The target was a DUF4307 domain-containing protein from Actinomycetes.

Target sequence: MSTMAQRGAVTWRLILATASAIGVVSVTAWYFFGQSEPTPWNKPARVDGAVVQLTYTGSECRDGARADVDEDPKRVTITVRETVRAMSCSDVGVSYDIHVRLDAPLGDRELVDGACQMPKYAHYIVCGQNKTTVEPISR

Starting nanobody, numbered sequentially along the chain: QVQLQESGGGLVEAGGSLRLSCLGSGLTLSRYEMGWFRQAPGKEREFVASITSPLGTPNYADSVKGRFTISRDNAKNTVYLQMSSLKPEDTAVYYCAGQRPGQPPVWGQGTQVTVSS

Predicted structure:
Amino acid sequence: MSTMAQRGAVTWRLILATASAIGVVSVTAWYFFGQSEPTPWNKPARVDGAVVQLTYTGSECRDGARADVDEDPKRVTITVRETVRAMSCSDVGVSYDIHVRLDAPLGDRELVDGACQMPKYAHYIVCGQNKTTVEPISR
Amino acid sequence: QVQLQESGGGLVEAGGSLRLSCLGSGLTLSRYEMGWFRQAPGKEREFVASITSPLGTPNYADSVKGRFTISRDNAKNTVYLQMSSLKPEDTAVYYCAGQRPGQPPVWGQGTQVTVSS
């Protein structure tokens, strides 16, 4: 009885510790990754060789942003993702800059907004020309 | 109640010019991404031009680049589309649209532009 009860109690503690660790990892992953939201970027983009300068209108409560880049021989797709950890925020828009460095100069490749390919964002005004090649503008 | 009101449409000869206006009522347009779209009979609505907020950066469809200019006058709460070198294929109903982040666009009722050859 007491040896079997002690084995059951140790197994129970290991199960609880594992569940707690899974809970902490899940909350931590949600905190860093689960709050990002795709956001269309403003057109046109500004391009100098392999450098793409974007702006987008985002939350005044922004905690961060990143650009996910997918480069193909004919197309570069840039998806901007914004992180907002606040549970509520005003709807005031703020213009943010994002600097993207490509693996190769843009050249003749089509520049595409990855967020505009998503049904949720396809009807945004800034997505009205998502399929149009963005003209490079250099000083 | 109409919150965006277009005006300035009409009949014009090819090569001519028109200026469309989009007046905001109960909306502060300086806080909106603003755009012009057009729809010819039997066609889908197509993008013409947009202007960002707050920086005011314009963007144009390839078919109108160099001929059309979008601008904003925040003091008058108005967005303009200056159209020049008009062609018969520019004939359409022109719509103003405004959008805030995370919200669907609001649309005006449209103004007819007819370009005769």
């Amino acid at each position: 009885m007491s040896t079997m009860a002690q084995r059951g109690a140790v197994t129970w503690r290991l199960i609880l510790a594992t569940a707690s660790a899974i809970g902490v990892v899940s909350v931590t992953a949600w905190y860093f990754f689960g709050q990002s939201e795709p956001t269309p970027w403003n057109k046109p983009a500004r391009v100098d060789g392999a450098v793409v300068q974007l702006t987008y209108t985002g939350s005044e409560c922004r905690d961060g942003a990143r650009a996910d880049v997918d480069e193909d021989p004919k197309r570069v797709t840039i998806t901007v993702r914004e992180t907002v950890r606040a549970m509520s925020c005003s709807d005031v828009g703020v213009s943010y800059d994002i600097h993207v460095r490509l693996d190769a100069p843009l050249g003749d490749r089509e520049l595409v907004d990855g967020a505009c390919q998503m049904p949720k964002y396809a009807h945004y005004i800034v997505c009205g020309q998502n399929k149009t090649t963005v003209e490079p503008i250099s000083r | 109640q109409v919150q965006l009101q277009e005006s300035g449409g009409g009949l014009v000869e090819a090569g001519g010019s028109l200026r469309l206006s989009c007046l905001g009522s109960g909306l502060t347009l300086s806080r909106y991404e603003m755009g012009w779209f057009r729809q010819a009979p039997g066609k889908e609505r197509e993008f013409v031009a947009s202007i960002t907020s707050p920086l005011g950066t314009p963007n144009y469809a390839d078919s109108v680049k160099g001929r059309f200019t979008i601008s904003r006058d925040n003091a008058k709460n108005t967005v303009y589309l200056q159209m020049s070198s008009l062609k018969p294929e520019d004939t359409a109903v022109y719509y103003c649209a405004g959008q805030r982040p995370g919200q669907p666009p609001v649309w005006g009722q449209g103004t007819q532009v007819t370009v005769s050859s």

All structures and binding effects here were computed, not measured.

Round 1 made G98S/Q99I/P101I in the binder's CDR3. Gln99 had rested against target Tyr124 and Ile125, hydrogen-bonding to the latter's backbone, while Gly98 and Pro101 only brushed the target. The edits severely compromised predicted affinity. No reliable pose emerged, perhaps partly because isoleucine lacks glutamine's hydrogen-bonding amide.

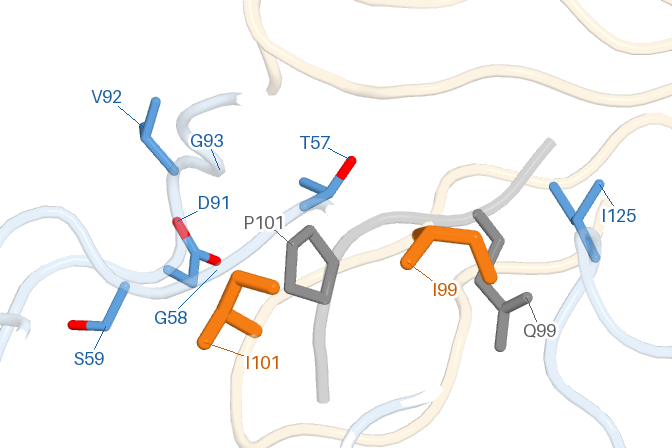
P101I and Q99I near target Thr57, Asp91 and Ile125, with old side chains gray, new ones orange and target residues blue. Only one of the repeated predictions is pictured each time, with dashes for its possible hydrogen bonds; the discussion ignores those that don't recur across predictions.

Round 2 tried S50R/S53K/P54A around CDR2. Ser53's backbone had hydrogen-bonded to target Thr57, while Ser50 and Pro54 grazed target Ile125 and Ser95, respectively. The swap left a much weaker predicted binder. Its placement was uncertain, and the long, positive side chains may have been hard to accommodate.

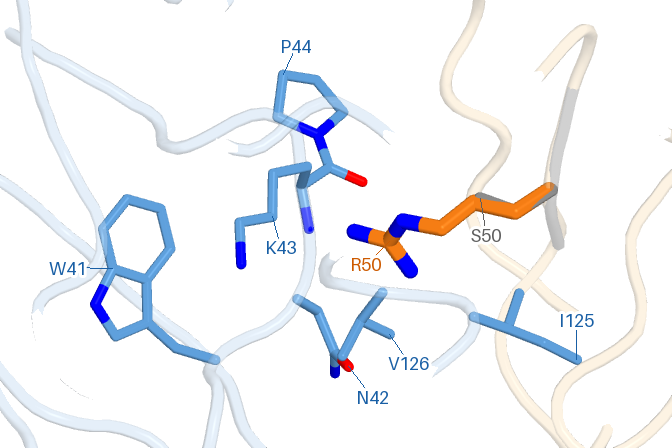
S50R laid onto the earlier pose, near target Asn42, Lys43 and Ile125.

Round 3 combined R31G in CDR1 with P101I/G102R in CDR3. Arg31 had skimmed target Asp91 and Val92, Pro101 had lightly touched target Thr57, Asp91 and Gly93, and Gly102's backbone had hydrogen-bonded to target Tyr124. Afterwards, the binder showed a large gain in predicted affinity, becoming the best design so far. Ile101 lay against target Thr57, Gly58, Ser59 and Asp91, and Arg102 formed salt bridges with target Glu37 and Glu82. Fuller packing and complementary charge could both have helped.

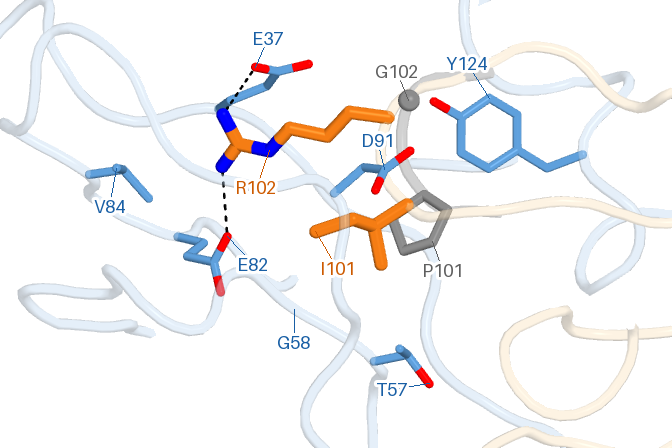
P101I and G102R with target Glu37, Thr57, Gly58, Glu82 and Asp91.

Round 4 added M34L/G35D/G98D to that design, at CDR1 and CDR3 positions that had only brushed target Ile125. The edits probably impaired binding badly. Asp35 paired with target Lys131, but the pose shifted, and the binder's framework residues Phe37 and Phe47 left target Gly128. Carboxylates likely sat poorly beside the nonpolar Ile125.

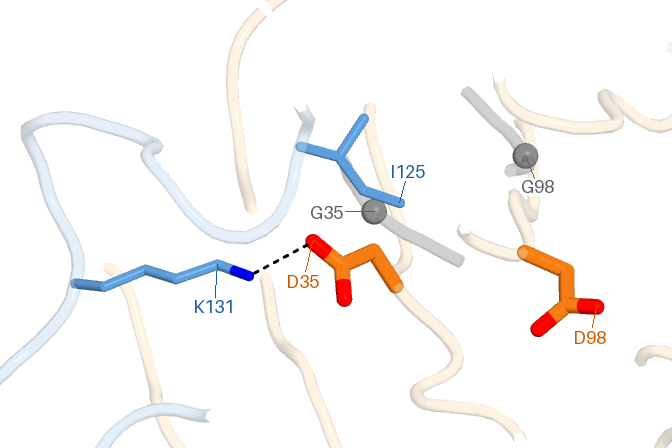
G35D and G98D near target Ile125 and Lys131.

Round 5 tested E33Y/G35N/R100N. In CDR1, Glu33 had leaned on target Ile125 and Val126, with Gly35 near Ile125, while CDR3's Arg100 had a salt bridge to target Asp91. The edits sharply reduced predicted affinity. Tyr33 met target Asn42 and Val126, the neutral Asn100 lost the salt bridge, and the binder again shifted off target Gly128. Crowding in CDR1 may have displaced it.

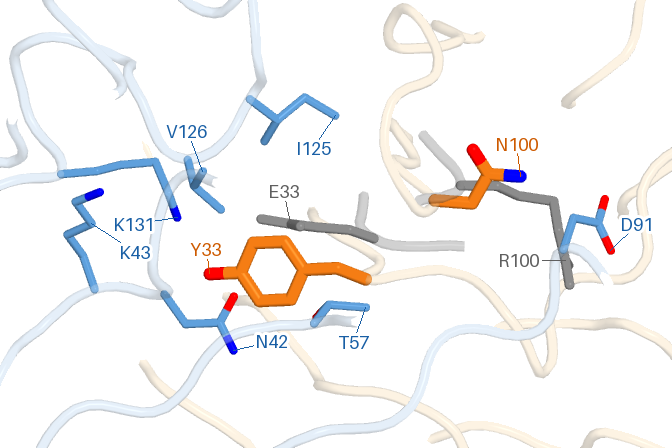
E33Y and R100N near target Asn42, Asp91, Ile125 and Val126.

Round 6 made T52N/I101F. CDR2's Thr52 had rested on target Asn42, and Ile101 on the patch around target Gly58 and Asp91. The swap produced a stronger predicted binder and was carried forward. Phe101 extended the coverage to target Val92 and Gly93, plausibly because a flat ring suits a glycine-rich surface with exposed backbone. Asn52 only grazed target Asn42. Elsewhere, binder Lys65 paired with target Glu135, while binder Arg100 loosened from target Asp91.

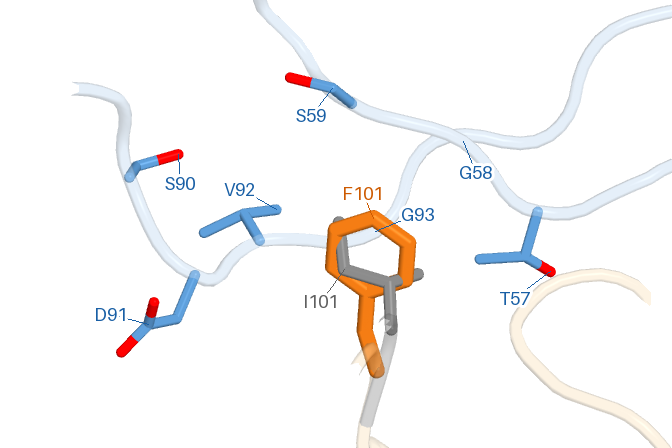
I101F with target Thr57, Gly58, Ser59, Asp91, Val92 and Gly93.

Round 7 tried N59E/Q99L. CDR2's Asn59 had sat against target Lys43 and Pro44 and hydrogen-bonded to target Gln129 and Thr133, while Gln99 still held the backbone of target Ile125. The variant showed a large loss in predicted affinity relative to the best design so far. It found no dependable pose. Both edits removed an amide that could donate and accept hydrogen bonds, a likely cost.

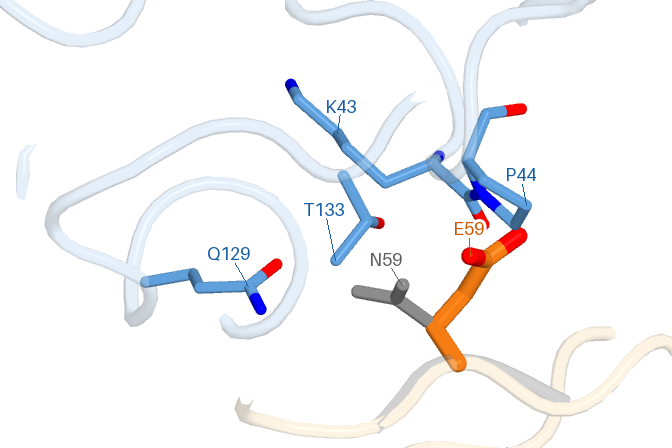
N59E laid onto the earlier pose, near target Lys43, Pro44, Gln129 and Thr133.

Round 8 introduced S50D/G98R/F101M. Ser50 and Gly98 had skimmed target Ile125, and Phe101 had covered its broad patch. The edits probably weakened binding greatly. Arg98 formed a salt bridge with target Asp91, but Met101 held only target Thr57 and Gly58, and Asp50 pressed a charge against target Ile125. Either drawback might have outweighed the new ion pair.

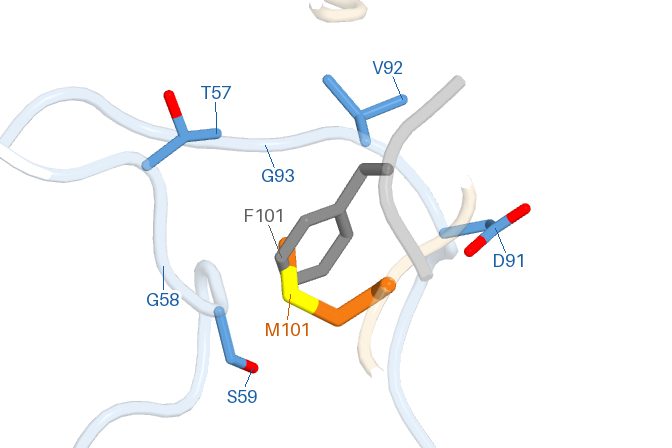
F101M near target Thr57, Gly58, Asp91 and Val92.

Round 9 changed CDR3 with A97W/Q99W/R102V. Ala97 and Gln99 had both nestled against target Ile125, while Arg102 by now only brushed target Ser59, Val84 and Tyr124. The edits heavily compromised predicted affinity. No convincing complex formed, possibly because two tryptophans overfilled the space around Ile125.

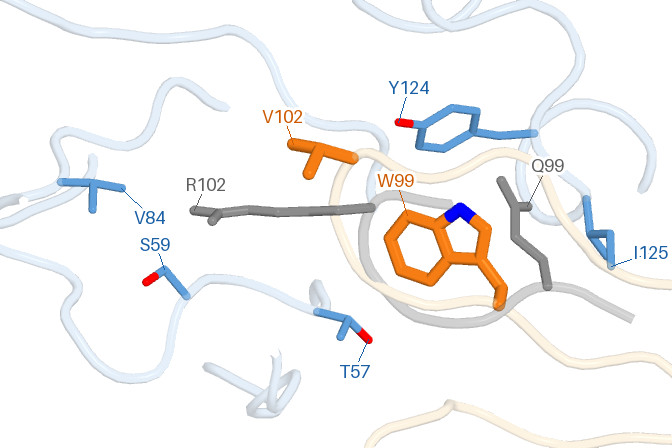
Q99W and R102V near target Val84, Tyr124 and Ile125.

Round 10 tested G35L/N59S/G98S, replacing both glycines beside target Ile125 and the asparagine bonded to target Gln129 and Thr133. The swap left a far weaker predicted binder. The pose was unresolved, but serine may have been too short to replace Asn59, and the glycine sites too tight for side chains.

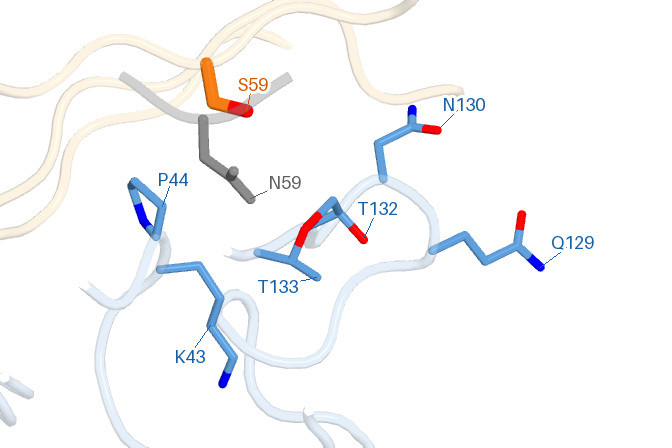
N59S near target Lys43, Pro44, Gln129 and Thr133.

Round 11 made G31L/F101L/R102G. Gly31 had no lasting target contact, Phe101 had spanned the patch from target Thr57 to Val92, and Arg102 had touched only lightly. The binder showed a loss in predicted affinity against the best design so far. Leu101 kept target Gly58, Ser59 and Asp91 but let go of Thr57, Val92 and Gly93. Binder Arg100 regained its salt bridge, apparently not enough to compensate.

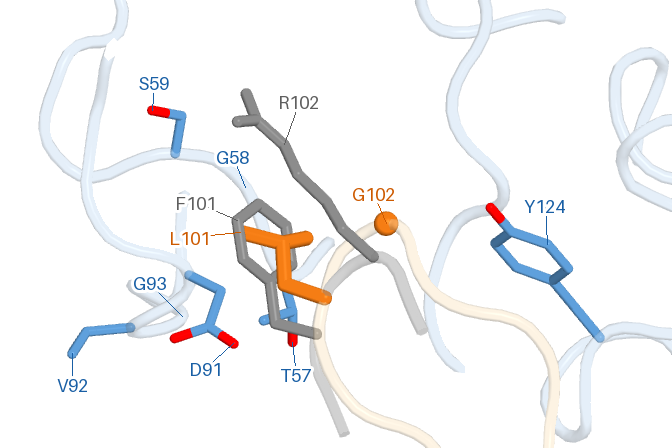
F101L and R102G near target Thr57, Gly58, Asp91 and Tyr124.

Round 12 tried A97G/G98N at the base of CDR3, where Ala97 had pressed on target Ile125 and Gly98 had grazed it. The pair probably impaired binding severely. Neither new residue did more than skim Ile125. Losing alanine's methyl group likely cost packing, and asparagine may have disturbed a backbone shape that suited glycine.

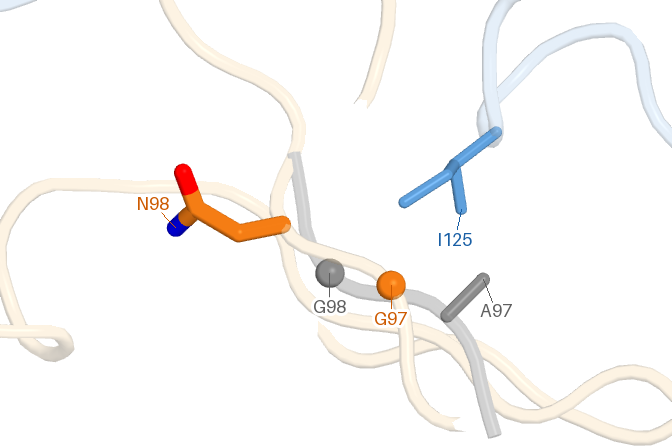
A97G and G98N beside target Ile125.

Round 13 combined T57I/N59P/F101S. The binder's Thr57, in CDR2, had brushed target Pro44 and Arg46, while Asn59 supplied hydrogen bonds and Phe101 broad packing. The edits cut predicted affinity steeply. In a shifted pose, Ile57 met target Glu135, Pro59 lost the hydrogen bonds, and Ser101 retained only target Gly58. Two likely anchors had been weakened together.

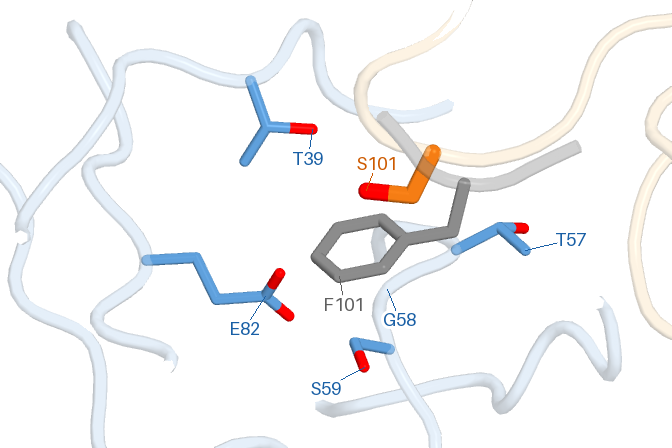
F101S near target Thr57, Gly58 and Ser59, with the old binder laid onto the new pose.

Round 14 tested N52D/S53Y/R102G, whose old residues had made glancing contact with target Asn42, Thr57 and Tyr124, respectively. The swap gave a much weaker predicted binder. Asp52 lost steady contact, Tyr53 merely grazed target Gly93, and binder Lys65 parted from target Glu135. These modest changes did not explain so large a drop.

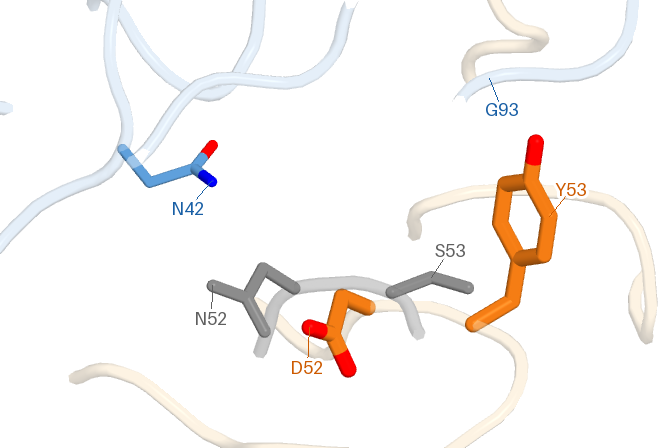
S53Y and N52D near target Asn42 and Gly93.

Round 15 made Y32V/P54I/L55T. CDR1's Tyr32 had no steady target contact, and CDR2's Pro54 and Leu55 had just reached target Ser95. The binder showed a gain in predicted affinity and became the best design so far. Ile54 settled against target Thr57, Val94 and Ser95, and binder Asn52 now hydrogen-bonded to target Asn42. Val32 and Thr55 added little contact, so the branched, nonpolar Ile54 seemed the likeliest contributor, though it was not tested alone.

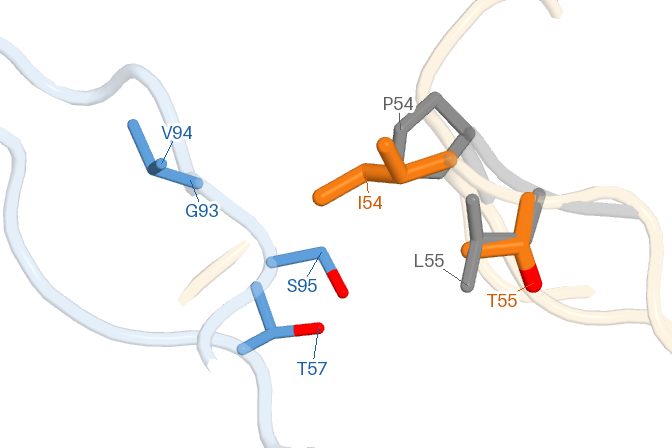
P54I and L55T with target Thr57, Val94 and Ser95.

Round 16 added G35Q/I54S/P58R to that design. Gly35 had skimmed target Ile125, Ile54 had covered its new patch, and CDR2's Pro58 had brushed target Pro44. The edits probably harmed binding greatly. Gln35 hydrogen-bonded to the backbone of target Ile125, but Ser54 kept only target Ser95, Arg58 found no partner, and binder Phe47 left target Gly128. Lost packing likely outweighed the added bond.

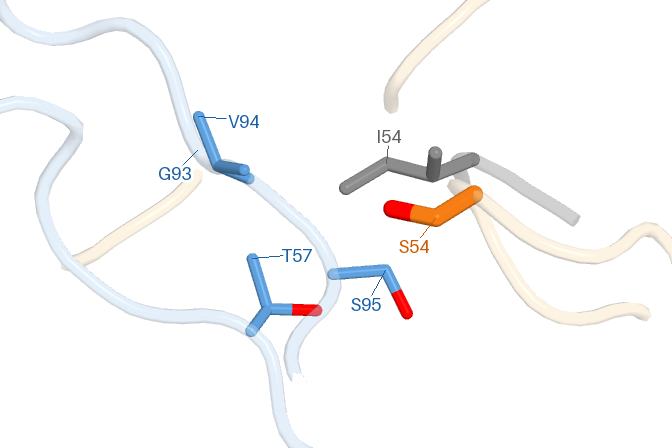
I54S near target Thr57, Val94 and Ser95.

Round 17 tried G35P/T55S/N59K. Gly35 and Thr55 had lightly touched target Ile125 and Ser95, respectively, and Asn59 had kept its bonds to target Gln129 and Thr133. The edits severely compromised predicted affinity. No trustworthy pose emerged. Proline may have distorted the binder's strand, and lysine may have been repelled by target Lys43.

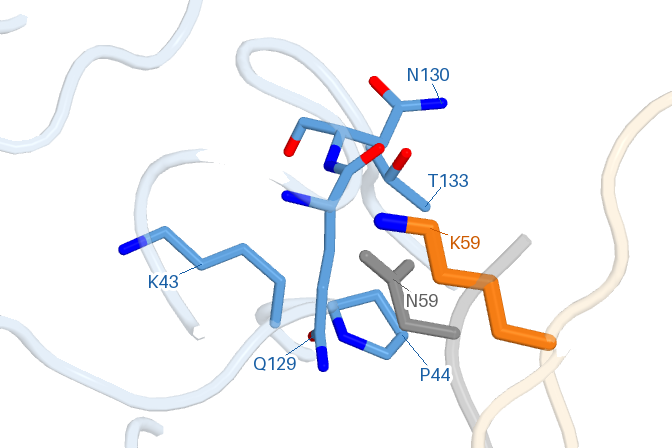
N59K near target Lys43, Pro44, Gln129 and Thr133.

The best design overall came from round 15 and carried R31G/Y32V/T52N/P54I/L55T/P101F/G102R. It had a confidently modelled interface and was predicted to bind far better than the starting nanobody.

Final sequence: QVQLQESGGGLVEAGGSLRLSCLGSGLTLSGVEMGWFRQAPGKEREFVASINSITGTPNYADSVKGRFTISRDNAKNTVYLQMSSLKPEDTAVYYCAGQRFRQPPVWGQGTQVTVSS

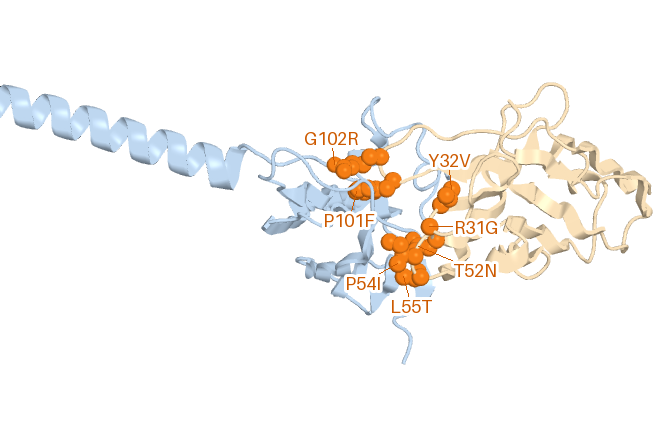
The final complex, with the target pale blue, the binder pale orange and side chains that differ from the start as orange spheres.

For this target, the predictions favored a broad aromatic ring at binder position 101, over target Thr57 to Ser59 and Asp91 to Gly93, and a branched nonpolar side chain at 54, against target Thr57, Val94 and Ser95. They favored keeping amides at 59, for target Gln129 and Thr133, and at 99, for the backbone of target Ile125. Binder Asn52 added a bond to target Asn42.

Target Ile125 appeared to want a close fit from binder Glu33, Phe37 and the small Ala97, with binder Phe47 and Tyr60 holding the neighbouring target Gln129. Every variant that replaced binder Gly35, Gly98, Asn59 or Gln99 fared far worse, although edits always came in groups, leaving individual blame uncertain. The predictions argued against adding bulk or charge around target Ile125, shrinking binder residues 54 or 101, or trading broad packing for a new salt bridge.